How can a nanobody grip a surface where greasy side chains lie among charged and polar ones? This site on ribosome-binding factor A from Mycoplasmatota offers valine, leucine and isoleucine to bury, but their lysine, aspartate and threonine neighbours need either water or a suitable partner.

Target sequence: MSKIKTLRLEATIHKLLSQAISTEINNSLIKTSVITAIKLSDDKSVAKIYIDCLIPNNIAKTLQAYKDATGVFRHVLSKHLTIRRIPQLVFYYDDSISKGAKIDQILAEIKQEKKENHE

Starting nanobody: QVQLQESGGGSVQAGGSLTLSCAASGYGFNILVMGWFRQAPGKENEGVAAIYRNGDSTTYADSVKGRFTISRDNAKDTVYLRMNSLKPEDTAIYYCASHVWPIDEPRVDYYWGQGTQVTVSS

The predicted pose of the binder on its target:
Amino acid sequence: MSKIKTLRLEATIHKLLSQAISTEINNSLIKTSVITAIKLSDDKSVAKIYIDCLIPNNIAKTLQAYKDATGVFRHVLSKHLTIRRIPQLVFYYDDSISKGAKIDQILAEIKQEKKENHE
Amino acid sequence: QVQLQESGGGSVQAGGSLTLSCAASGYGFNILVMGWFRQAPGKENEGVAAIYRNGDSTTYADSVKGRFTISRDNAKDTVYLRMNSLKPEDTAIYYCASHVWPIDEPRVDYYWGQGTQVTVSS
Repeated sequence: MSKIKTLRLEATIHKLLSQAISTEINNSLIKTSVITAIKLSDDKSVAKIYIDCLIPNNIAKTLQAYKDATGVFRHVLSKHLTIRRIPQLVFYYDDSISKGAKIDQILAEIKQEKKENHE
Repeated sequence: QVQLQESGGGSVQAGGSLTLSCAASGYGFNILVMGWFRQAPGKENEGVAAIYRNGDSTTYADSVKGRFTISRDNAKDTVYLRMNSLKPEDTAIYYCASHVWPIDEPRVDYYWGQGTQVTVSS
């Protein structure tokens, strides 16, 4: 049960932070990046926020921009979450999803001989 | 479940122009960003341009700044890459790519199109 509740909380945090980037943030480095995943620590005291850029930019400056915007992000979370403490936000750059998807596509093209249904 | 379909590739002489398009189709997702990568023979994949749904913020590779423009159709999940002042070095297969957030899912997914060839003759 706690894993399902954790996944739901992670999805809610992801939604709230992504909406905040759209509506509350003016920083161009943040607006040219996406949050790809949220991972809560076991005790929920820390939220790891994974960031990717489709076109690589200055990663260090982008991460610093997220750190500088932490107050805005925590304010949005405090307004919409009913948990006792808003987790500490820690930002990481992680392009593993985009790299993995490209590899999978290349492999699929090698194997692909016939049309496939779109499902 | 998302499909990306590129179009607009072809052959052109140096100095010429081409416009690529990429349409995203499917349901149950939100587009976070769409953009273009290119793969030239013997080179690694290179990001070219991207446009974010966050107020249509854009990024460009240094090698194409001032020559390429990415834009988005306001009514559709379609992006365009207008390529002007094309050089032989721009010859590559161009792939559309996108980060999408499936509704009710905890993680972002990433999709690639099939690619479209751009060839620039000297």

Every structure and binding outcome here is computed, not measured. Residues are numbered sequentially along each chain, not by an antibody scheme. Each trial mutates the parent, meaning the best design so far.

## Trial 1

Were the binder to carry Ser57 to Gly, Val108 to Ala and Tyr110 to Ser, how would it fare?

Prediction: Likely far worse than the parent. In the parent, Ser57 meets target Lys31, Val108 makes a backbone hydrogen bond with target Thr36, and Tyr110 covers target Leu54, Ile97, Ser98 and Ala101. The variant cannot be placed reliably, so lost packing from three smaller side chains is only a plausible explanation.

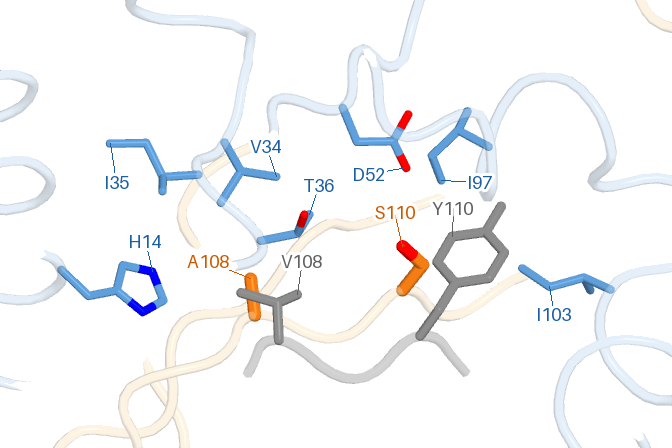
Val108 to Ala and Tyr110 to Ser near target Val34, Thr36 and Ile97, with old side chains gray, new ones orange and target residues blue. Each close-up shows one of several predicted models, with close polar atoms joined by dashes; some don't hold up in repeat predictions, and the text doesn't count them.

## Trial 2

How would Trp101 to Arg change the interaction with the target?

Prediction: It would strengthen it. Either side chain at this CDR3 position lies against target His14 and Lys15. The binder shifts, bringing its Pro106 to target Glu10 and Ala11 while its Tyr110 leaves target Ser98 and Ala101. The gain may come from this repositioning, and Arg101 is carried forward.

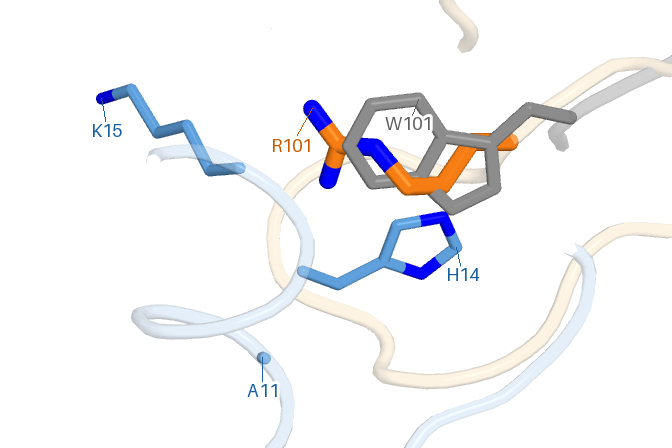
Trp101 to Arg beside target Ala11, His14 and Lys15.

## Trial 3

If you tried Ala50 to Pro and Tyr52 to Pro, what would you anticipate for binding?

Prediction: A decline. In CDR2, Tyr52 hydrogen-bonds to the backbone of target Thr32 and Leu54, whereas Pro52 only rests against target Lys31 and Thr32. Position 50 trades target Leu54 for Thr32 as the binder shifts. Two prolines may constrain the backbone unfavorably.

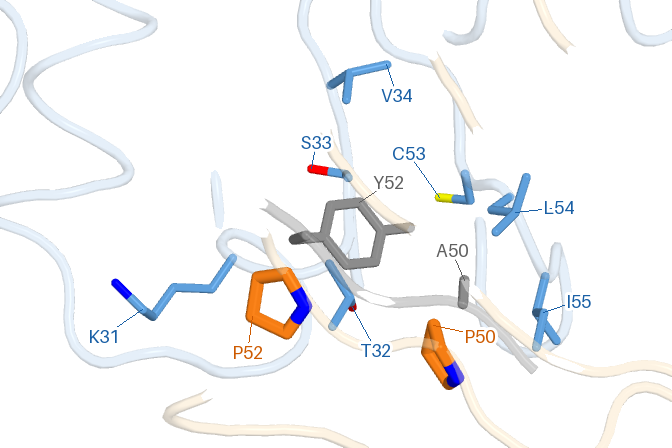
Ala50 to Pro and Tyr52 to Pro near target Lys31, Thr32, Leu54 and Ile55.

## Trial 4

With Tyr52 to Ser, how would the binder compare with its parent?

Prediction: Likely better. Serine gives up the tyrosine's hydrogen bonds and sits against target Lys31. The binder moves, its Asp56 forming a salt bridge with that lysine and its Val33 and Ser57 reaching target Thr32 and Ser28, respectively. A small polar residue may let CDR2 settle more comfortably. Ser52 joins the parent.

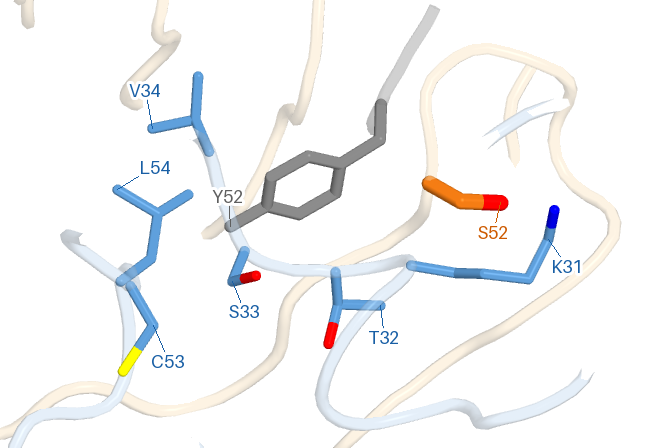
Tyr52 to Ser beside target Lys31, Thr32 and Leu54.

## Trial 5

How would Tyr110 to Phe affect the interaction?

Prediction: It likely wouldn't change it. Both rings contact target Leu54 and Ile97, suggesting that the hydroxyl adds little on this nonpolar patch. The parent keeps Tyr110.

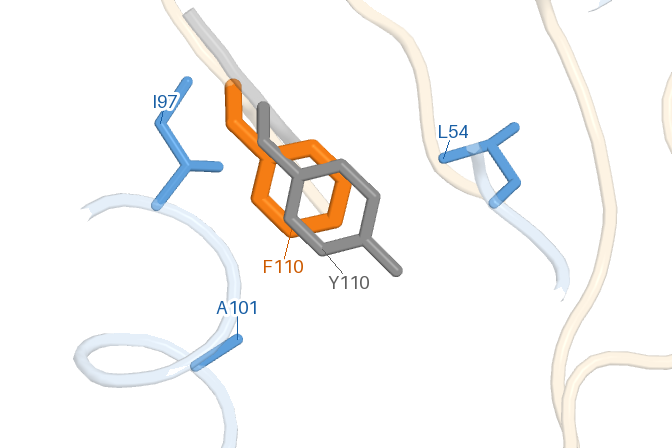
Tyr110 to Phe near target Leu54, Ile97 and Ala101.

## Trial 6

What would you expect for binding from Asp56 to Tyr and Tyr110 to Glu?

Prediction: A steep decline. The mutations remove the acid paired with target Lys31 and the ring covering target Leu54 and Ile97. No dependable bound arrangement emerges. Glutamate may be unwelcome on a greasy patch near target Asp52, but either mutation could be responsible.

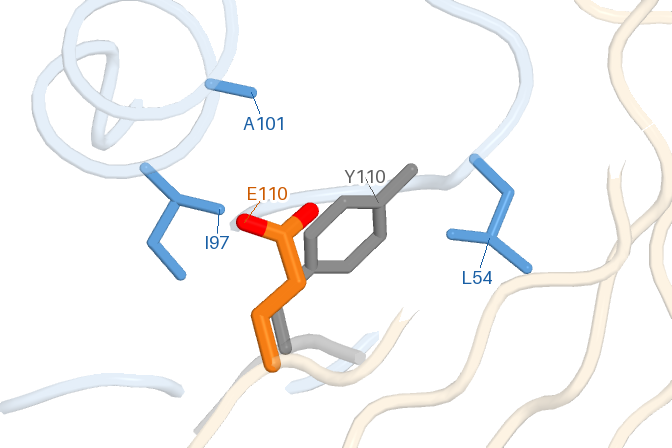
Tyr110 to Glu, overlaid on the parent's pose, near target Leu54, Ile97 and Ala101.

## Trial 7

Were the binder to carry Val33 to Tyr and Asp56 to Tyr, how would it fare?

Prediction: Likely much worse than the parent. In CDR1, Tyr33 keeps the valine's partners, adds target Val34 and hydrogen-bonds to the backbone of target Leu54. However, Tyr56 finds nothing to replace the salt bridge, and binder His99 loses target Cys53 and Leu54. These losses may outweigh the added bond.

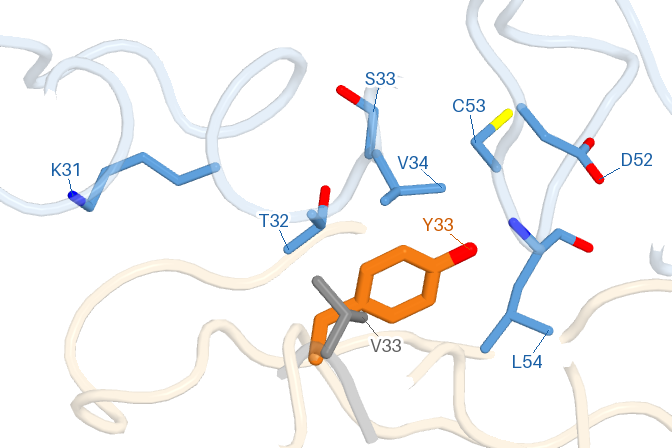
Val33 to Tyr among target Thr32, Ser33, Val34 and Leu54.

## Trial 8

How would Val33 to Ile, Met34 to Phe and Thr59 to Gln change the interaction?

Prediction: They would weaken it greatly. Ile33 keeps the same partners, and binder position 34 still only grazes target Leu54. Gln59 hydrogen-bonds to target Ser28 and Asn58 instead of Thr32. The binder shifts and its Tyr110 leaves target Leu54, perhaps because of the added bulk, though no single mutation can be blamed.

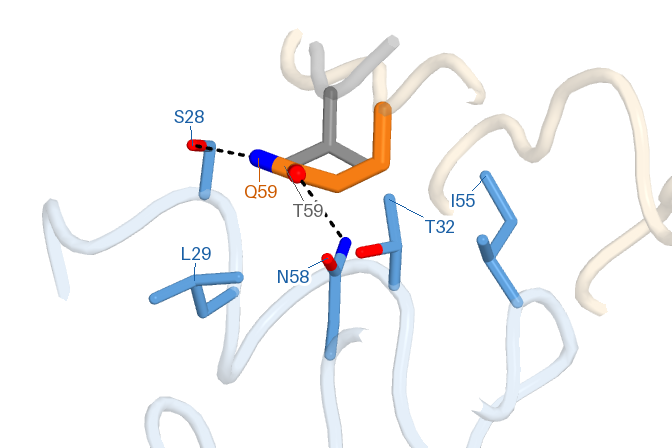
Thr59 to Gln near target Ser28, Thr32 and Asn58.

## Trial 9

If you tried Ser52 to Asn, what would you anticipate for binding?

Prediction: Essentially no change. Asparagine only brushes target Lys31 and Thr32, and binder Asp56 loses its salt bridge. That bridge therefore seems dispensable, at least while position 52 stays compact and polar. The parent retains serine.

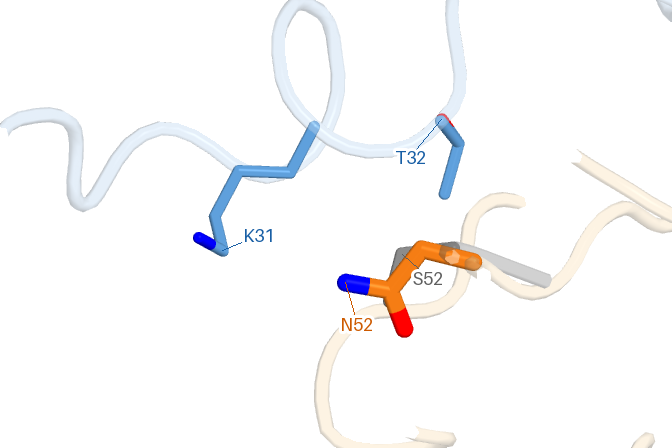
Ser52 to Asn beside target Lys31 and Thr32.

## Trial 10

With Ser52 to Leu and Tyr110 to Phe, how would the binder compare with its parent?

Prediction: Likely far worse. Leu52 still meets target Lys31, and Phe110 adds target Ser98 and Ala101, but binder Asp56 loses its salt bridge and binder Trp112 leaves target Ala101. Since Phe110 alone is neutral, suspicion falls on the leucine.

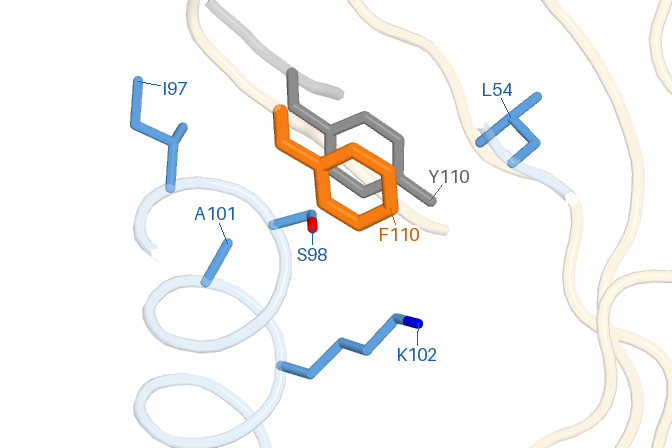
Tyr110 to Phe near target Leu54, Ile97, Ser98 and Ala101.

## Trial 11

What would Ser57 to Gln, Arg101 to Pro and Arg107 to Asp do to the interaction?

Prediction: They would weaken it sharply. Gln57 adds a hydrogen bond to target Asn26, but Pro101 loses the arginine's bond to target Ser18, and Asp107 has no lasting partner. The binder shifts, and its His99 loses a hydrogen bond to target Asp52 and contact with target Cys53 and Leu54. A disturbed CDR3 is a plausible cause.

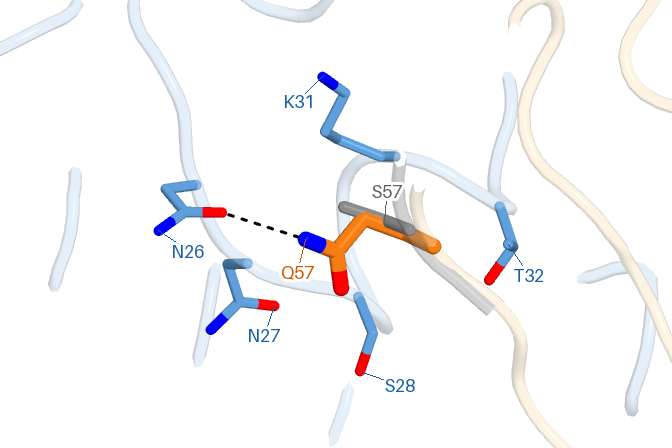
Ser57 to Gln near target Asn26, Ser28 and Lys31.

## Trial 12

What outcome for binding would you expect from Thr59 to Tyr and Arg107 to Tyr?

Prediction: A large decline. Thr59 nestles among target Ser28, Leu29 and Thr32, hydrogen-bonding to the last. Tyr59 reaches target Ile55 and bonds to Asn58 instead, perhaps because the ring cannot fit the threonine's niche. Tyr107 loses the arginine's faint contact with target His14 and Thr36 and may also contribute.

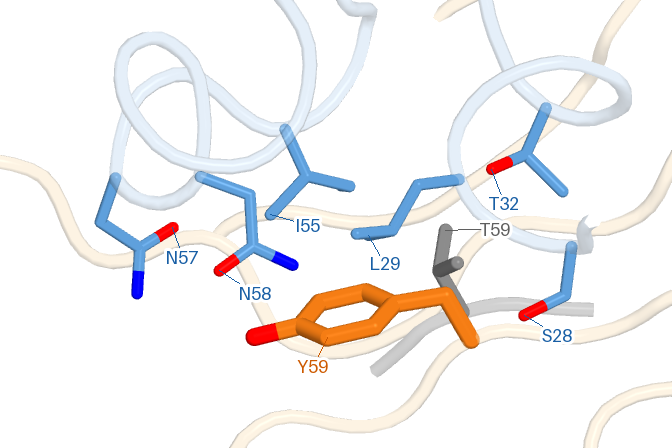
Thr59 to Tyr near target Ser28, Thr32, Ile55 and Asn58.

## Trial 13

Were the binder to carry Gly35 to Lys, how would it fare?

Prediction: Likely worse than the parent. Gly35 in CDR1 hardly reaches target Leu54, while lysine forms a salt bridge with target Asp52. Yet binder Val33 and His99 both lose target Leu54, suggesting that the long side chain costs more in nonpolar packing than the charge pair repays.

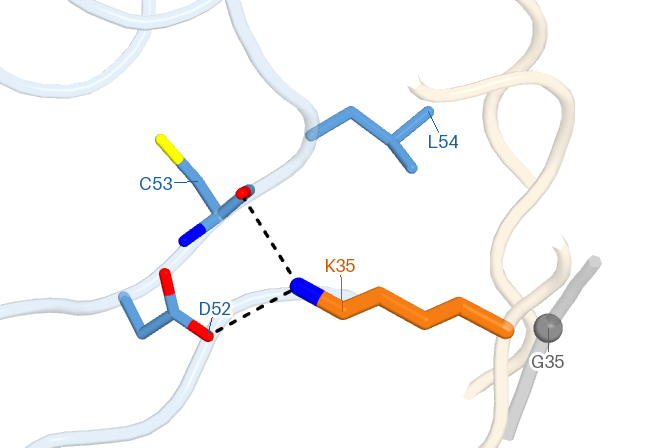
Gly35 to Lys beside target Asp52, Cys53 and Leu54.

## Trial 14

How would Ser52 to Leu alone change the interaction?

Prediction: It would weaken it greatly. Leucine stays against target Lys31, but binder Asp56 loses its salt bridge and binder Arg101 its bond to target Ser18. Asn52 loses the same bridge without penalty, so the likelier problem is greasy bulk in a polar spot.

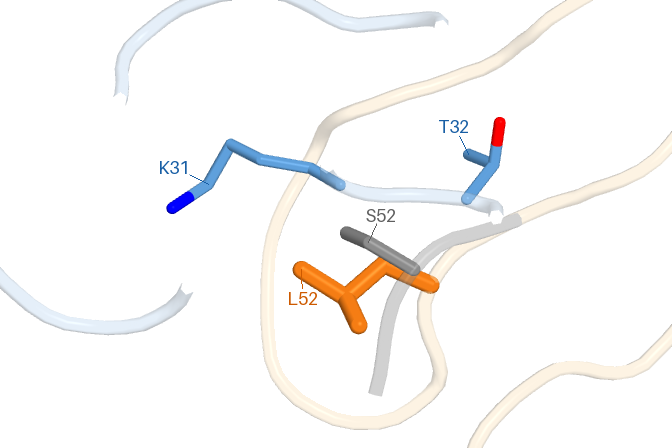
Ser52 to Leu beside target Lys31 and Thr32.

## Trial 15

If you tried Ser57 to Ala and Asp109 to Glu, what would you anticipate for binding?

Prediction: An improvement. Ala57 meets target Ser28 and Lys31 just as serine does, and neither acid at CDR3 position 109 holds a stable contact. Framework Trp112 trades target Ala101 for Gln105, and binder Arg101 loses its bond to target Ser18. These contacts do not explain the gain. Both mutations are carried forward.

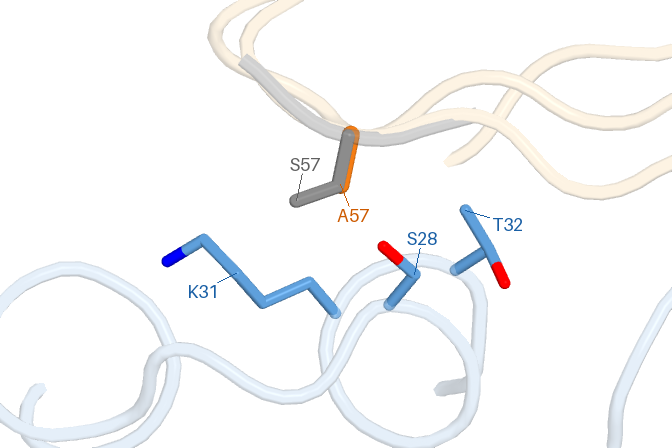
Ser57 to Ala near target Ser28, Lys31 and Thr32.

## Trial 16

With Ile51 to Ala and Val108 to Phe, how would the binder compare with its parent?

Prediction: Likely worse. Position 51 only skims target Thr32 either way, while Phe108 keeps target Thr36 and adds His14. The contacts offer no clear reason, though trimming Ile51 could loosen the nanobody's own interior.

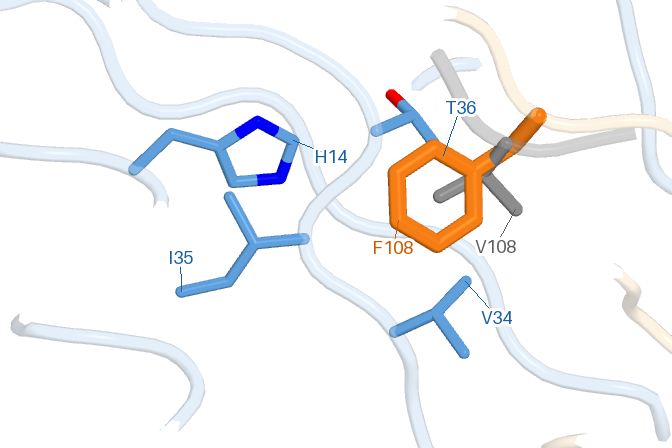
Val108 to Phe near target His14, Val34 and Thr36.

## Trial 17

How would Ala57 to Leu and Tyr110 to Ser affect the interaction?

Prediction: They would weaken it severely. Leu57 extends to target Asn26 and Asn27, but Ser110 retains only target Ile97, giving up Leu54 and Ala101. Binder Ala50 also loses target Leu54. Uncovering this patch may be costly, although Ser110 is not tested alone.

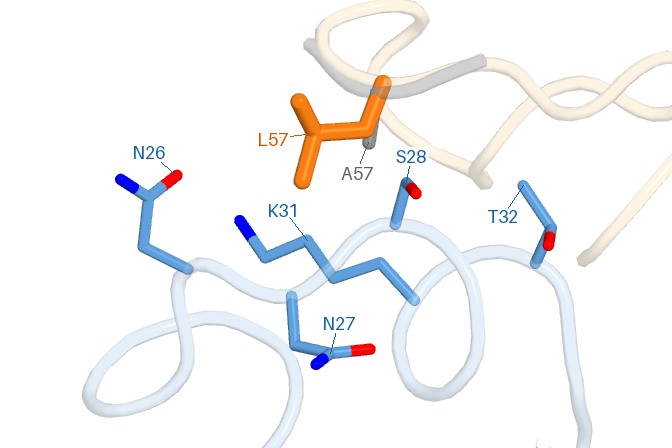
Ala57 to Leu near target Asn26, Asn27, Ser28 and Lys31.

## Trial 18

What would you expect for binding from Arg53 to Glu, Arg101 to Trp and Tyr110 to Arg?

Prediction: An improvement. Arg110 keeps contact with target Leu54 and Ile97 and adds a salt bridge to target Asp52, as suits a hydrocarbon stem with a charged tip. Trp101 meets target His14 and Lys15, whereas the parent's arginine has no lasting partner. Binder position 53 stays unengaged, while binder Arg107 gains bonds to target Asp94 and Ser96. The credit cannot be divided, and all three mutations are kept.

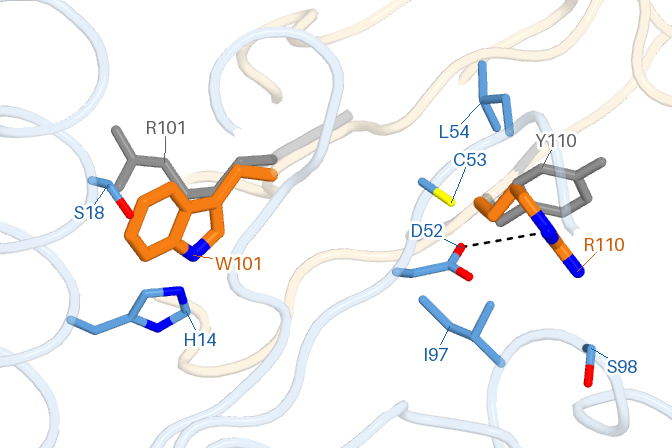
Tyr110 to Arg and Arg101 to Trp near target His14, Asp52, Leu54 and Ile97.

## What does this target want from a binder?

The best design overall comes from trial 18 and is predicted to bind far better than the start. It carries Tyr52 to Ser, Arg53 to Glu, Ser57 to Ala, Asp109 to Glu and Tyr110 to Arg, with the original Trp101 restored.

Final sequence: QVQLQESGGGSVQAGGSLTLSCAASGYGFNILVMGWFRQAPGKENEGVAAISENGDATTYADSVKGRFTISRDNAKDTVYLRMNSLKPEDTAIYYCASHVWPIDEPRVERYWGQGTQVTVSS

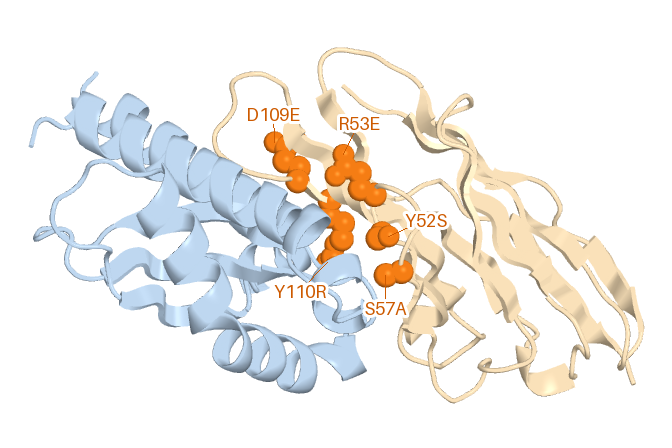
The whole final complex, with the target pale blue, the binder pale orange and side chains that differ from the start as orange spheres.

The predictions favor covering the target's Val34, Leu54 and Ile97 while giving its Asp52 a polar partner. Binder Leu32, Val33, Ala97 and Val108 supply nonpolar surface, and His99 and Arg110 both pack and bond to that acid. Position 110 appears to need reach, from either a ring or arginine. Elsewhere in CDR3, Val108 pairs its backbone with target Thr36, Arg107 forms a salt bridge with target Asp94, and Trp101 lies against target His14 and Lys15. Arginine beats tryptophan at 101 in the only isolated comparison, so the ring is not shown to be necessary.

Along the target stretch from Ser28 to Thr32, the predictions favor a compact CDR2, most clearly serine or asparagine at 52. The best design also has a small Ala57, a hydrogen-bonding Thr59 and an Asp56 paired with target Lys31.

They disfavor leucine at binder position 52 and lysine at 35. With less certainty, because the mutations come in groups, they also disfavor prolines in these loops, larger residues at 33, 56, 57 or 59, and serine or glutamate at 110. A new hydrogen bond or salt bridge is not expected to help if it costs the packing around target Leu54.